# Changes to a minibinder against a Streptomyces deaminase

The starting design was a 68-residue minibinder that laid its first two helices against a surface made mostly of loops on a Streptomyces deaminase. Every structure and binding outcome described here was predicted by computation, not measured.

Target sequence, possibly one domain of the enzyme: MPSRPERPVLVPALRRSELAHTPDADHRWMARAIELSRSCPPVANRFNVGAVVVDAEGHEISTGYSREGGDPHVHAEESALAKLAPDDSRLLSATIYSTLEPCSERASHPVPCARLIVNARIPRVVIAWREPSLLVADCQGVEQMAAAGIEVVELPDLAAAARAVNAHLDL

Starting binder sequence: SLEAIVREQFRLYVRLRRRYDAARRAGRAGENPELAALLEDYVYALETDAFDDPEISQAMLDRLRRAQ

A model of the two together, with the target as the first chain:
Amino acid sequence: MPSRPERPVLVPALRRSELAHTPDADHRWMARAIELSRSCPPVANRFNVGAVVVDAEGHEISTGYSREGGDPHVHAEESALAKLAPDDSRLLSATIYSTLEPCSERASHPVPCARLIVNARIPRVVIAWREPSLLVADCQGVEQMAAAGIEVVELPDLAAAARAVNAHLDL
Amino acid sequence: SLEAIVREQFRLYVRLRRRYDAARRAGRAGENPELAALLEDYVYALETDAFDDPEISQAMLDRLRRAQ
């Protein structure tokens, strides 16, 4: 495998990989997701979440945020994924950034966001903070995605910024 | 106002959820099945937008106040 011309053949491919998965790139995209979370329609009792989908080349291919378009049921991740074709081949090598751990359970919807990400076959998820188990007793979004083989990256340096957008919850 | 009701009920829910979770960590979750059911009812109502109805919102606030 390594003797195949694979690596030295495509310098641009190596550069794209570096851009998509470097710590600096992850921090920039999470900051983008946090900024999106400031667009959530205000409510007293729900999280404000932002999400960004980034392709293997480091390009933003979708965004979403909680209650986007005035829909009280839509989650950030759901909104971002709904803007893409379900079979968009770019998803197979994408990273989704979500400011908060994707939900593992929804009372009003049959498919929680962690499952949507698994079903989309997205290989990599980056979050800023875990759901604090206040609205879902034992949120297992990270565990469910990891069990499906998804790489889950947490960025604790950005947790405070993501939580600040949720100050209305007084947690 | 409806917004005030919803804000206060959420604050009470958080307090009760934290109390319940502390009891769970201490091995005592089964000692208060009425609180567990109340917390589950709150989450279901929130996720189904039941709190858009002022009567439902006030009823939940009253339940949370009694459980305090």

On binder helix 1, Val6 and Phe10 rested against target Asn45, with Phe10 also reaching target Leu169. Binder Tyr13, Val14 and Arg17 gathered around target Leu134, and binder Arg24 formed a salt bridge with target Asp138. On helix 2, Val43 and Leu46 met target Leu135, while Glu47 hydrogen-bonded to target Ala107 and Ser108. Just beyond that helix, binder Asp49 contacted target Arg46, Pro72 and His73.

## Step 1: Phe10Ile + Glu47Lys

Phe10Ile + Glu47Lys made the design far less likely to bind, by the model, than the start, which remained the running best. The variant could not be placed reliably on the target. Losing the ring against target Asn45 and Leu169, or reversing the charge beside target Ala107, could each have been responsible.

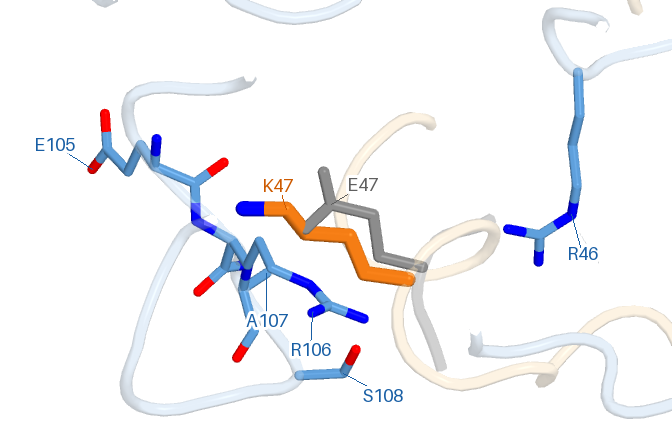
Glu47Lys laid onto the earlier design's pose near target Arg106, Ala107 and Ser108, with the old side chain gray, the new one orange and target residues blue. Dashes in these pictures mark polar contacts in a single prediction; the text follows the consensus of the predictions, so the two can differ.

## Step 2: Val14Trp

With Val14Trp, the modelled interface deteriorated sharply. Valine had nestled against target Leu134 and Leu171, whereas the variant had no dependable binding position. The much larger indole probably did not fit beside those leucines.

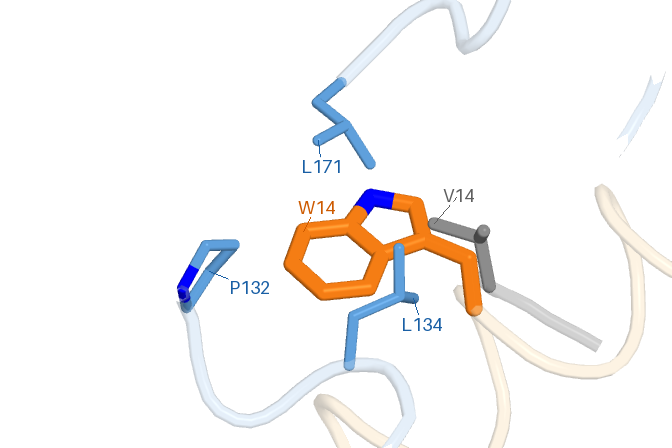
Val14Trp beside target Pro132, Leu134 and Leu171.

## Step 3: Gln9Ala

Gln9Ala left predicted binding about the same and was not kept. Neither side chain held a lasting contact with the target, suggesting that the amide was dispensable. Elsewhere, binder Tyr42 gained a hydrogen bond to target Asn45, and binder Asp49 lost its bond to target His73.

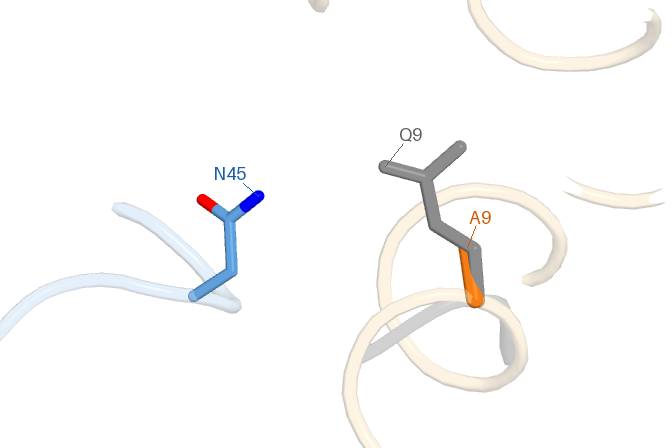
Gln9Ala near target Asn45.

## Step 4: Ala23Asp

Ala23Asp made little difference to the modelled interface, so the running best stood. Neither alanine nor aspartate engaged the target from this helix 1 position, which probably explains why the added charge was tolerated.

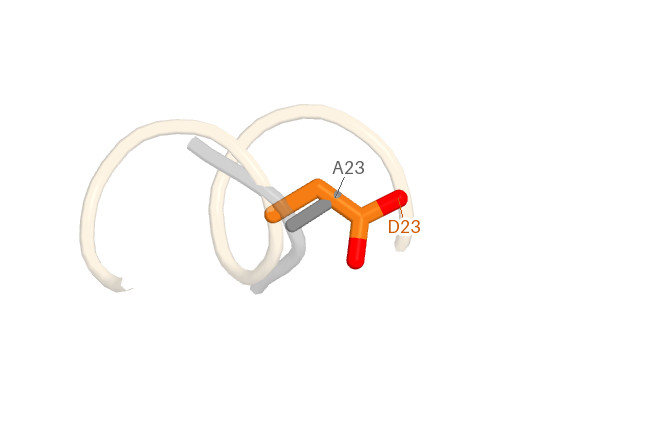
Ala23Asp, with no target residue close enough to be drawn.

## Step 5: Arg18Glu

Arg18Glu was expected to reduce affinity and was dropped. Arginine had only grazed target Leu134 and Leu171, and glutamate made no persistent contact. So small a loss hardly explains the result, although a negative charge may be unwelcome near the target's acidic Asp170.

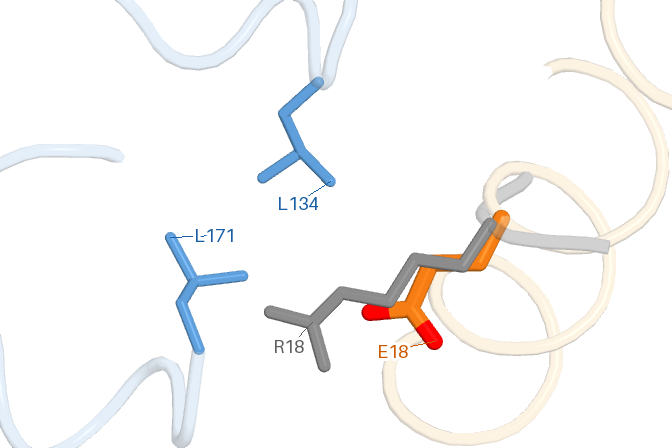
Arg18Glu near target Leu134 and Leu171.

## Step 6: Gln9Arg

By the model, Gln9Arg left the design much less likely to bind. Glutamine had made no regular target contact, and the variant gave no trustworthy placement, so contacts offer no explanation. Since alanine was tolerated here, arginine's length or charge is a likelier cause than the loss of glutamine.

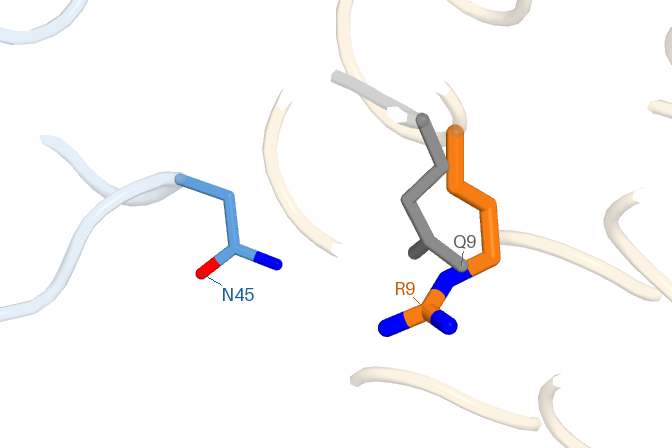
Gln9Arg near target Asn45.

## Step 7: Arg7Glu + Arg18Gly

The modelled interface deteriorated with Arg7Glu + Arg18Gly, and the binder's position became uncertain. Binder Arg7 had brushed target Ala44, and Arg18 had brushed target Leu134 and Leu171. The shift toward negative charge, or glycine's tendency to loosen a helix, may have mattered more than those light contacts.

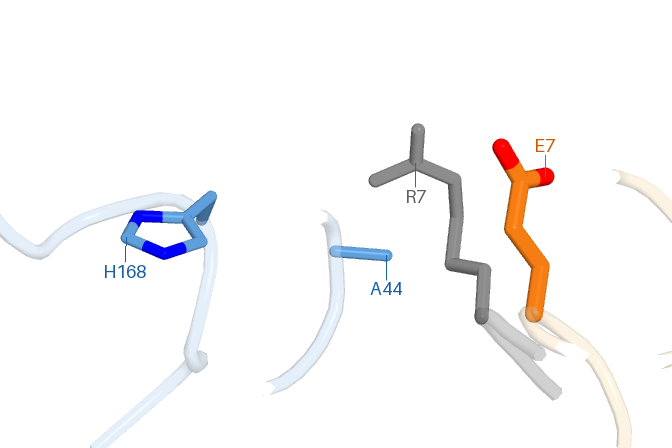
Arg7Glu near target Ala44 and His168.

## Step 8: Tyr13Trp + Arg17Tyr

Tyr13Trp + Arg17Tyr was expected to reduce affinity greatly. Both original residues had leaned on target Leu134, with Tyr13 also bonding to its backbone and touching target Leu135. No convincing arrangement emerged for the variant. Bulkier rings may have crowded this target loop, but neither change was tested alone.

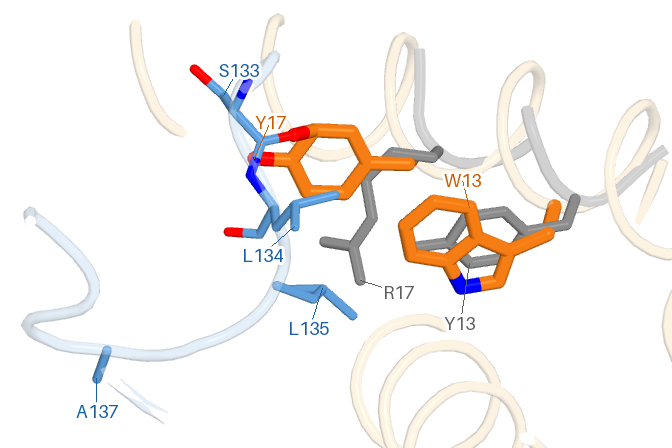
Tyr13Trp and Arg17Tyr beside target Ser133, Leu134, Leu135 and Ala137.

## Step 9: Arg7Gln + Phe51His

With Arg7Gln + Phe51His, the model rated the design less likely to bind. Binder Gln7 skimmed target Ala44 as arginine had, while His51, in the loop after helix 2, lost phenylalanine's faint contact with target Asn45. Nearby, binder Asp49 lost its salt bridge to target Arg46 and its contact with target Pro72, suggesting a disturbed binder loop.

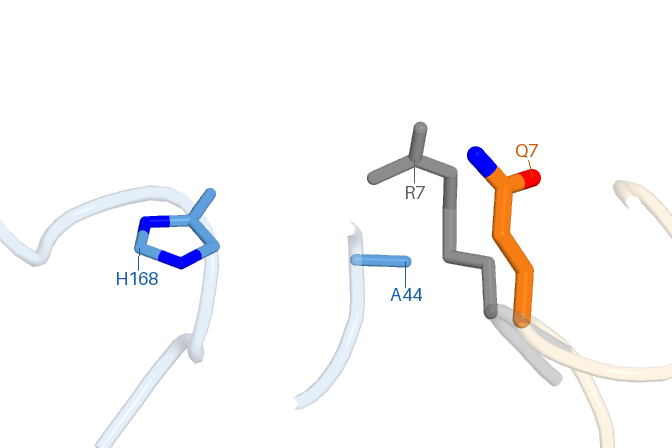
Arg7Gln near target Ala44 and His168.

## Step 10: Arg24Met

Expected affinity was essentially unchanged by Arg24Met, which was not carried forward. The salt bridge to target Asp138 disappeared, and methionine put nothing in its place. That bridge apparently contributed little in this design, as is common for charge pairs exposed to water.

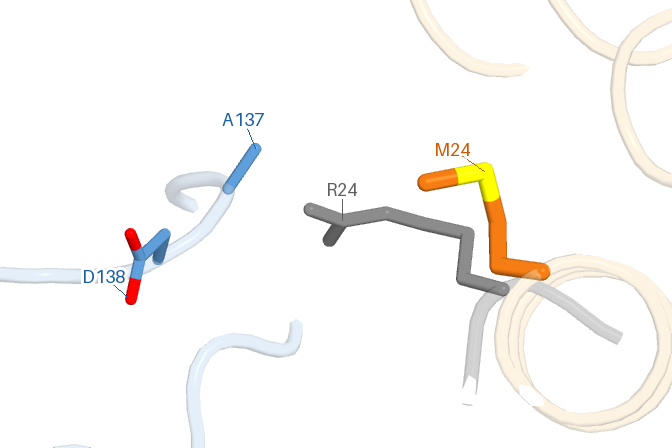
Arg24Met near target Ala137 and Asp138.

## Step 11: Thr48Glu

Thr48Glu improved the modelled interface, and the variant became the running best. Threonine, at the end of helix 2, had made only glancing contact with target His73. Glutamate lay against target Ser108 and hydrogen-bonded to it, probably because its longer side chain brought a good acceptor within reach. Binder Tyr44 also gained contact with that serine, although binder Asp49 lost its hydrogen bond to target His73.

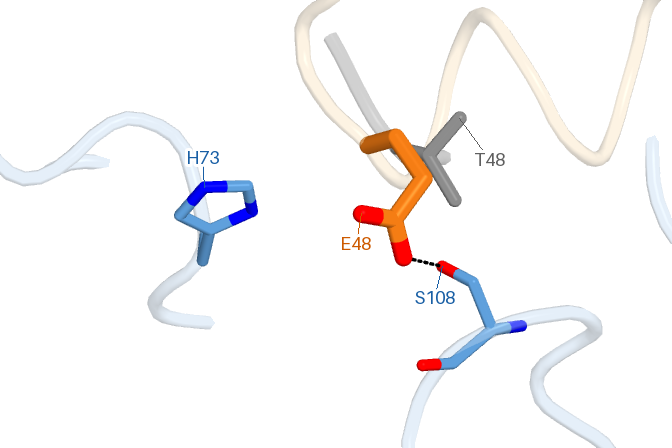
Thr48Glu beside target His73 and Ser108.

## Step 12: Glu47Val + Glu48Asn

Glu47Val + Glu48Asn was expected to reduce affinity steeply relative to the new running best. Binder Glu47 had rested on target Arg106 and Ala107 and bonded to the backbone of target Ala107 and Ser108, while Glu48 also bonded to that serine. Their replacements merely skirted this loop. Valine's side chain cannot hydrogen-bond, and asparagine may have been too short.

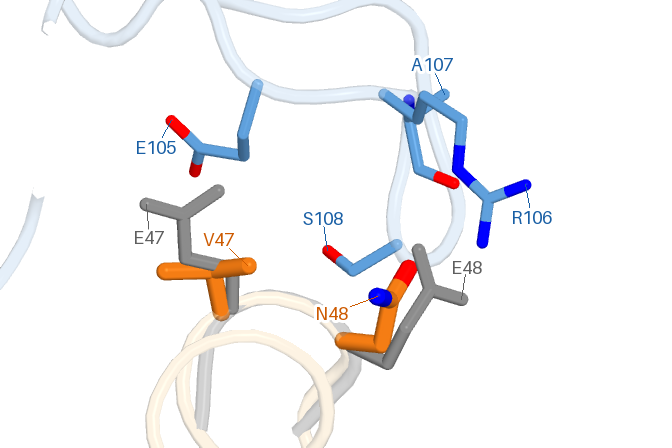
Glu47Val and Glu48Asn near target Arg106, Ala107 and Ser108, with the old binder laid onto the new pose.

## Step 13: Arg18Lys + Glu47Gly

Arg18Lys + Glu47Gly made binding less likely, by the model. Binder Lys18 stayed peripheral, like arginine, lightly touching target Leu134, Asp170 and Leu171. Binder Gly47 lost glutamate's hydrogen bonds and kept only a trace of contact with target Ala107, and binder Tyr44 parted from target Ser108. The missing carboxylate seems the likelier cause, though the changes were not separated.

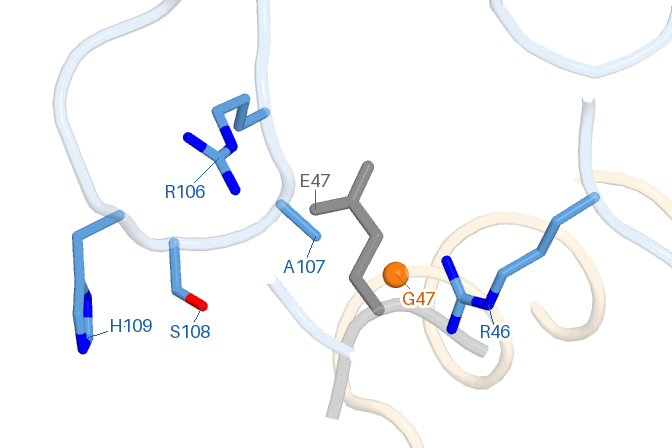
Glu47Gly near target Arg46, Arg106, Ala107 and Ser108.

## Step 14: Tyr13Phe + Asp21Asn

Tyr13Phe + Asp21Asn was expected to enhance affinity, and both changes joined Glu48 in the running best. Binder Phe13 stayed against target Leu134 but gave up tyrosine's hydrogen bond to that backbone and its contact with target Leu135. Binder Arg17 now bonded to the Leu134 backbone instead. Binder Asn21 bonded to the backbone of target Ser133, a residue aspartate had scarcely reached.

Unlike aspartate, asparagine can donate a side-chain hydrogen bond to a carbonyl, and removing the tyrosine hydroxyl may have made room for the arginine. Either effect could account for the gain.

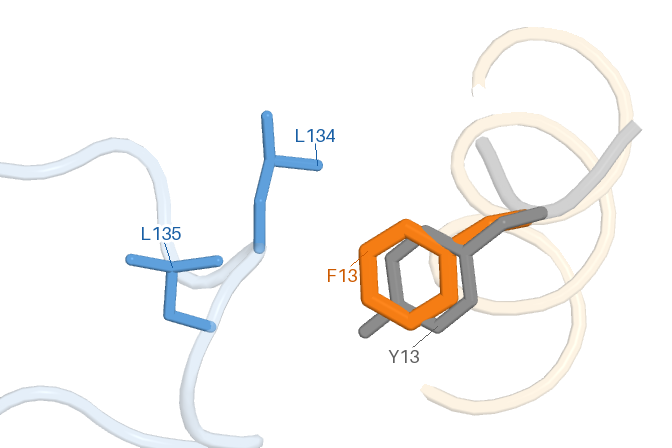
Tyr13Phe beside target Leu134 and Leu135.

## Step 15: Phe10Tyr + Asp52Gly

Phe10Tyr + Asp52Gly made the design more likely to bind, by the model, and both changes were kept. Binder Tyr10 preserved the ring's contacts with target Asn45 and Leu169 and added a hydrogen bond to the Leu169 backbone. Some packing was lost elsewhere, including binder Val14 against target Leu171. The new hydroxyl is a plausible explanation, since binder position 52 stayed clear of the target, but glycine could also have eased the binder's loop.

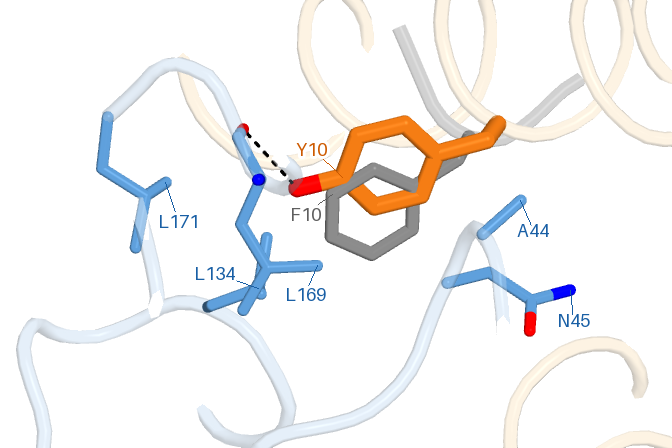
Phe10Tyr among target Asn45, Leu134, Leu169 and Leu171.

## Step 16: Arg24Trp + Leu46Glu

After Arg24Trp + Leu46Glu, the modelled interface deteriorated severely. Binder Trp24 lay against target Ala137 and Asp138 without arginine's salt bridge. Binder Glu46 gained a salt bridge to target Arg46 but lost leucine's contact with target Asn45, and binder Val43 came away from target Leu135. Partly burying a charge may have cost more than the new polar contacts returned, though tryptophan's share is unknown.

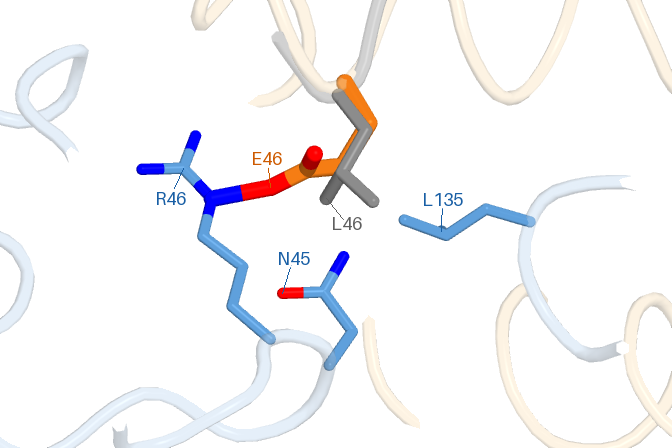
Binder Leu46Glu beside target Asn45, Arg46 and Leu135.

## Step 17: Arg18Val + Glu48Asn

Arg18Val + Glu48Asn was expected to reduce affinity, leaving the running best in place. Binder Val18 lost arginine's marginal contacts with target Asp170 and Leu171. Binder Asn48 only brushed target His73 and Ser108, without glutamate's hydrogen bond. This fits a need for reach at position 48, although valine is also a poorer helix former than arginine.

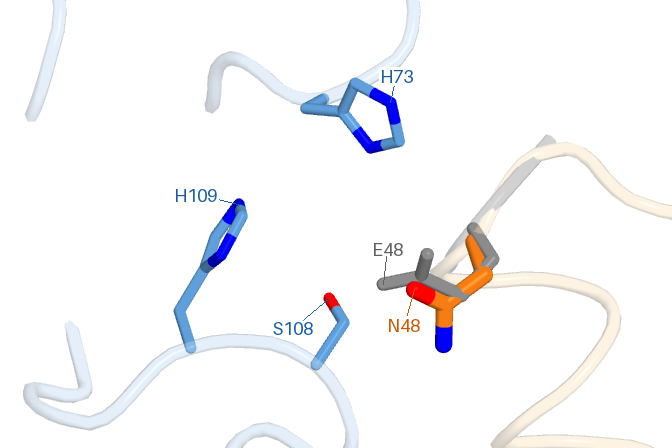
Glu48Asn near target His73, Ser108 and His109.

## Step 18: Phe13Trp + Glu48Gln

With Phe13Trp + Glu48Gln, the design was far less likely to bind, by the model. Binder Trp13 kept contact with target Leu134 and added target Leu135. Binder Gln48 still lay against target Ser108 but no longer hydrogen-bonded to it, suggesting that length alone could not replace the carboxylate. These modest contact differences do not fully explain so large a decline.

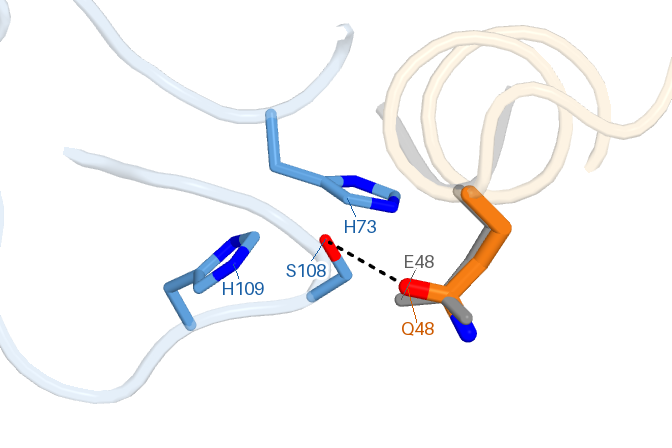
Glu48Gln near target His73, Ser108 and His109.

## Phe10Tyr + Tyr13Phe + Asp21Asn + Thr48Glu + Asp52Gly

The best design overall came from step 15 and carried these five changes. By the model, it was far more likely to bind than the start, and its interface was predicted with confidence.

Final binder sequence: SLEAIVREQYRLFVRLRRRYNAARRAGRAGENPELAALLEDYVYALEEDAFGDPEISQAMLDRLRRAQ

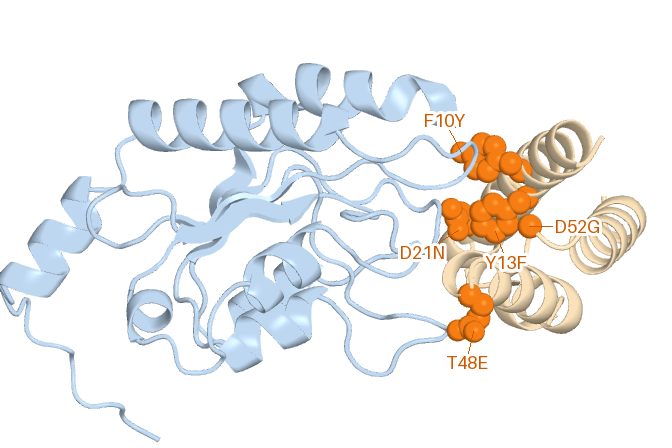
The whole final complex, with the target pale blue, the binder pale orange and the side chains that differ from the start as orange spheres.

## What the predictions favor against this target

The predictions favored a binder that covered the target's leucines with moderately sized hydrophobic side chains and hydrogen-bonded to nearby backbone. On binder helix 1, that meant tyrosine at 10 for target Asn45 and Leu169, phenylalanine at 13 against target Leu134, and a compact valine at 14. Donors at binder Arg17 and Asn21 engaged the target backbone from Ser133 to Leu135. The preferences at 10, 13 and 21 came from paired changes, so their individual weights remain uncertain.

On binder helix 2, the favored pattern was hydrophobic Val43 against target Leu135, Leu46 against target Asn45 and Arg46, and glutamates at 47 and 48 bonding to the target loop around Ala107 and Ser108.

Single changes argued against arginine at binder position 9, tryptophan at 14 and glutamate at 18. Paired changes argued, less directly, against tryptophan at 13, removing the ring at 10, placing an acid at 46, and replacing either glutamate at 47 or 48.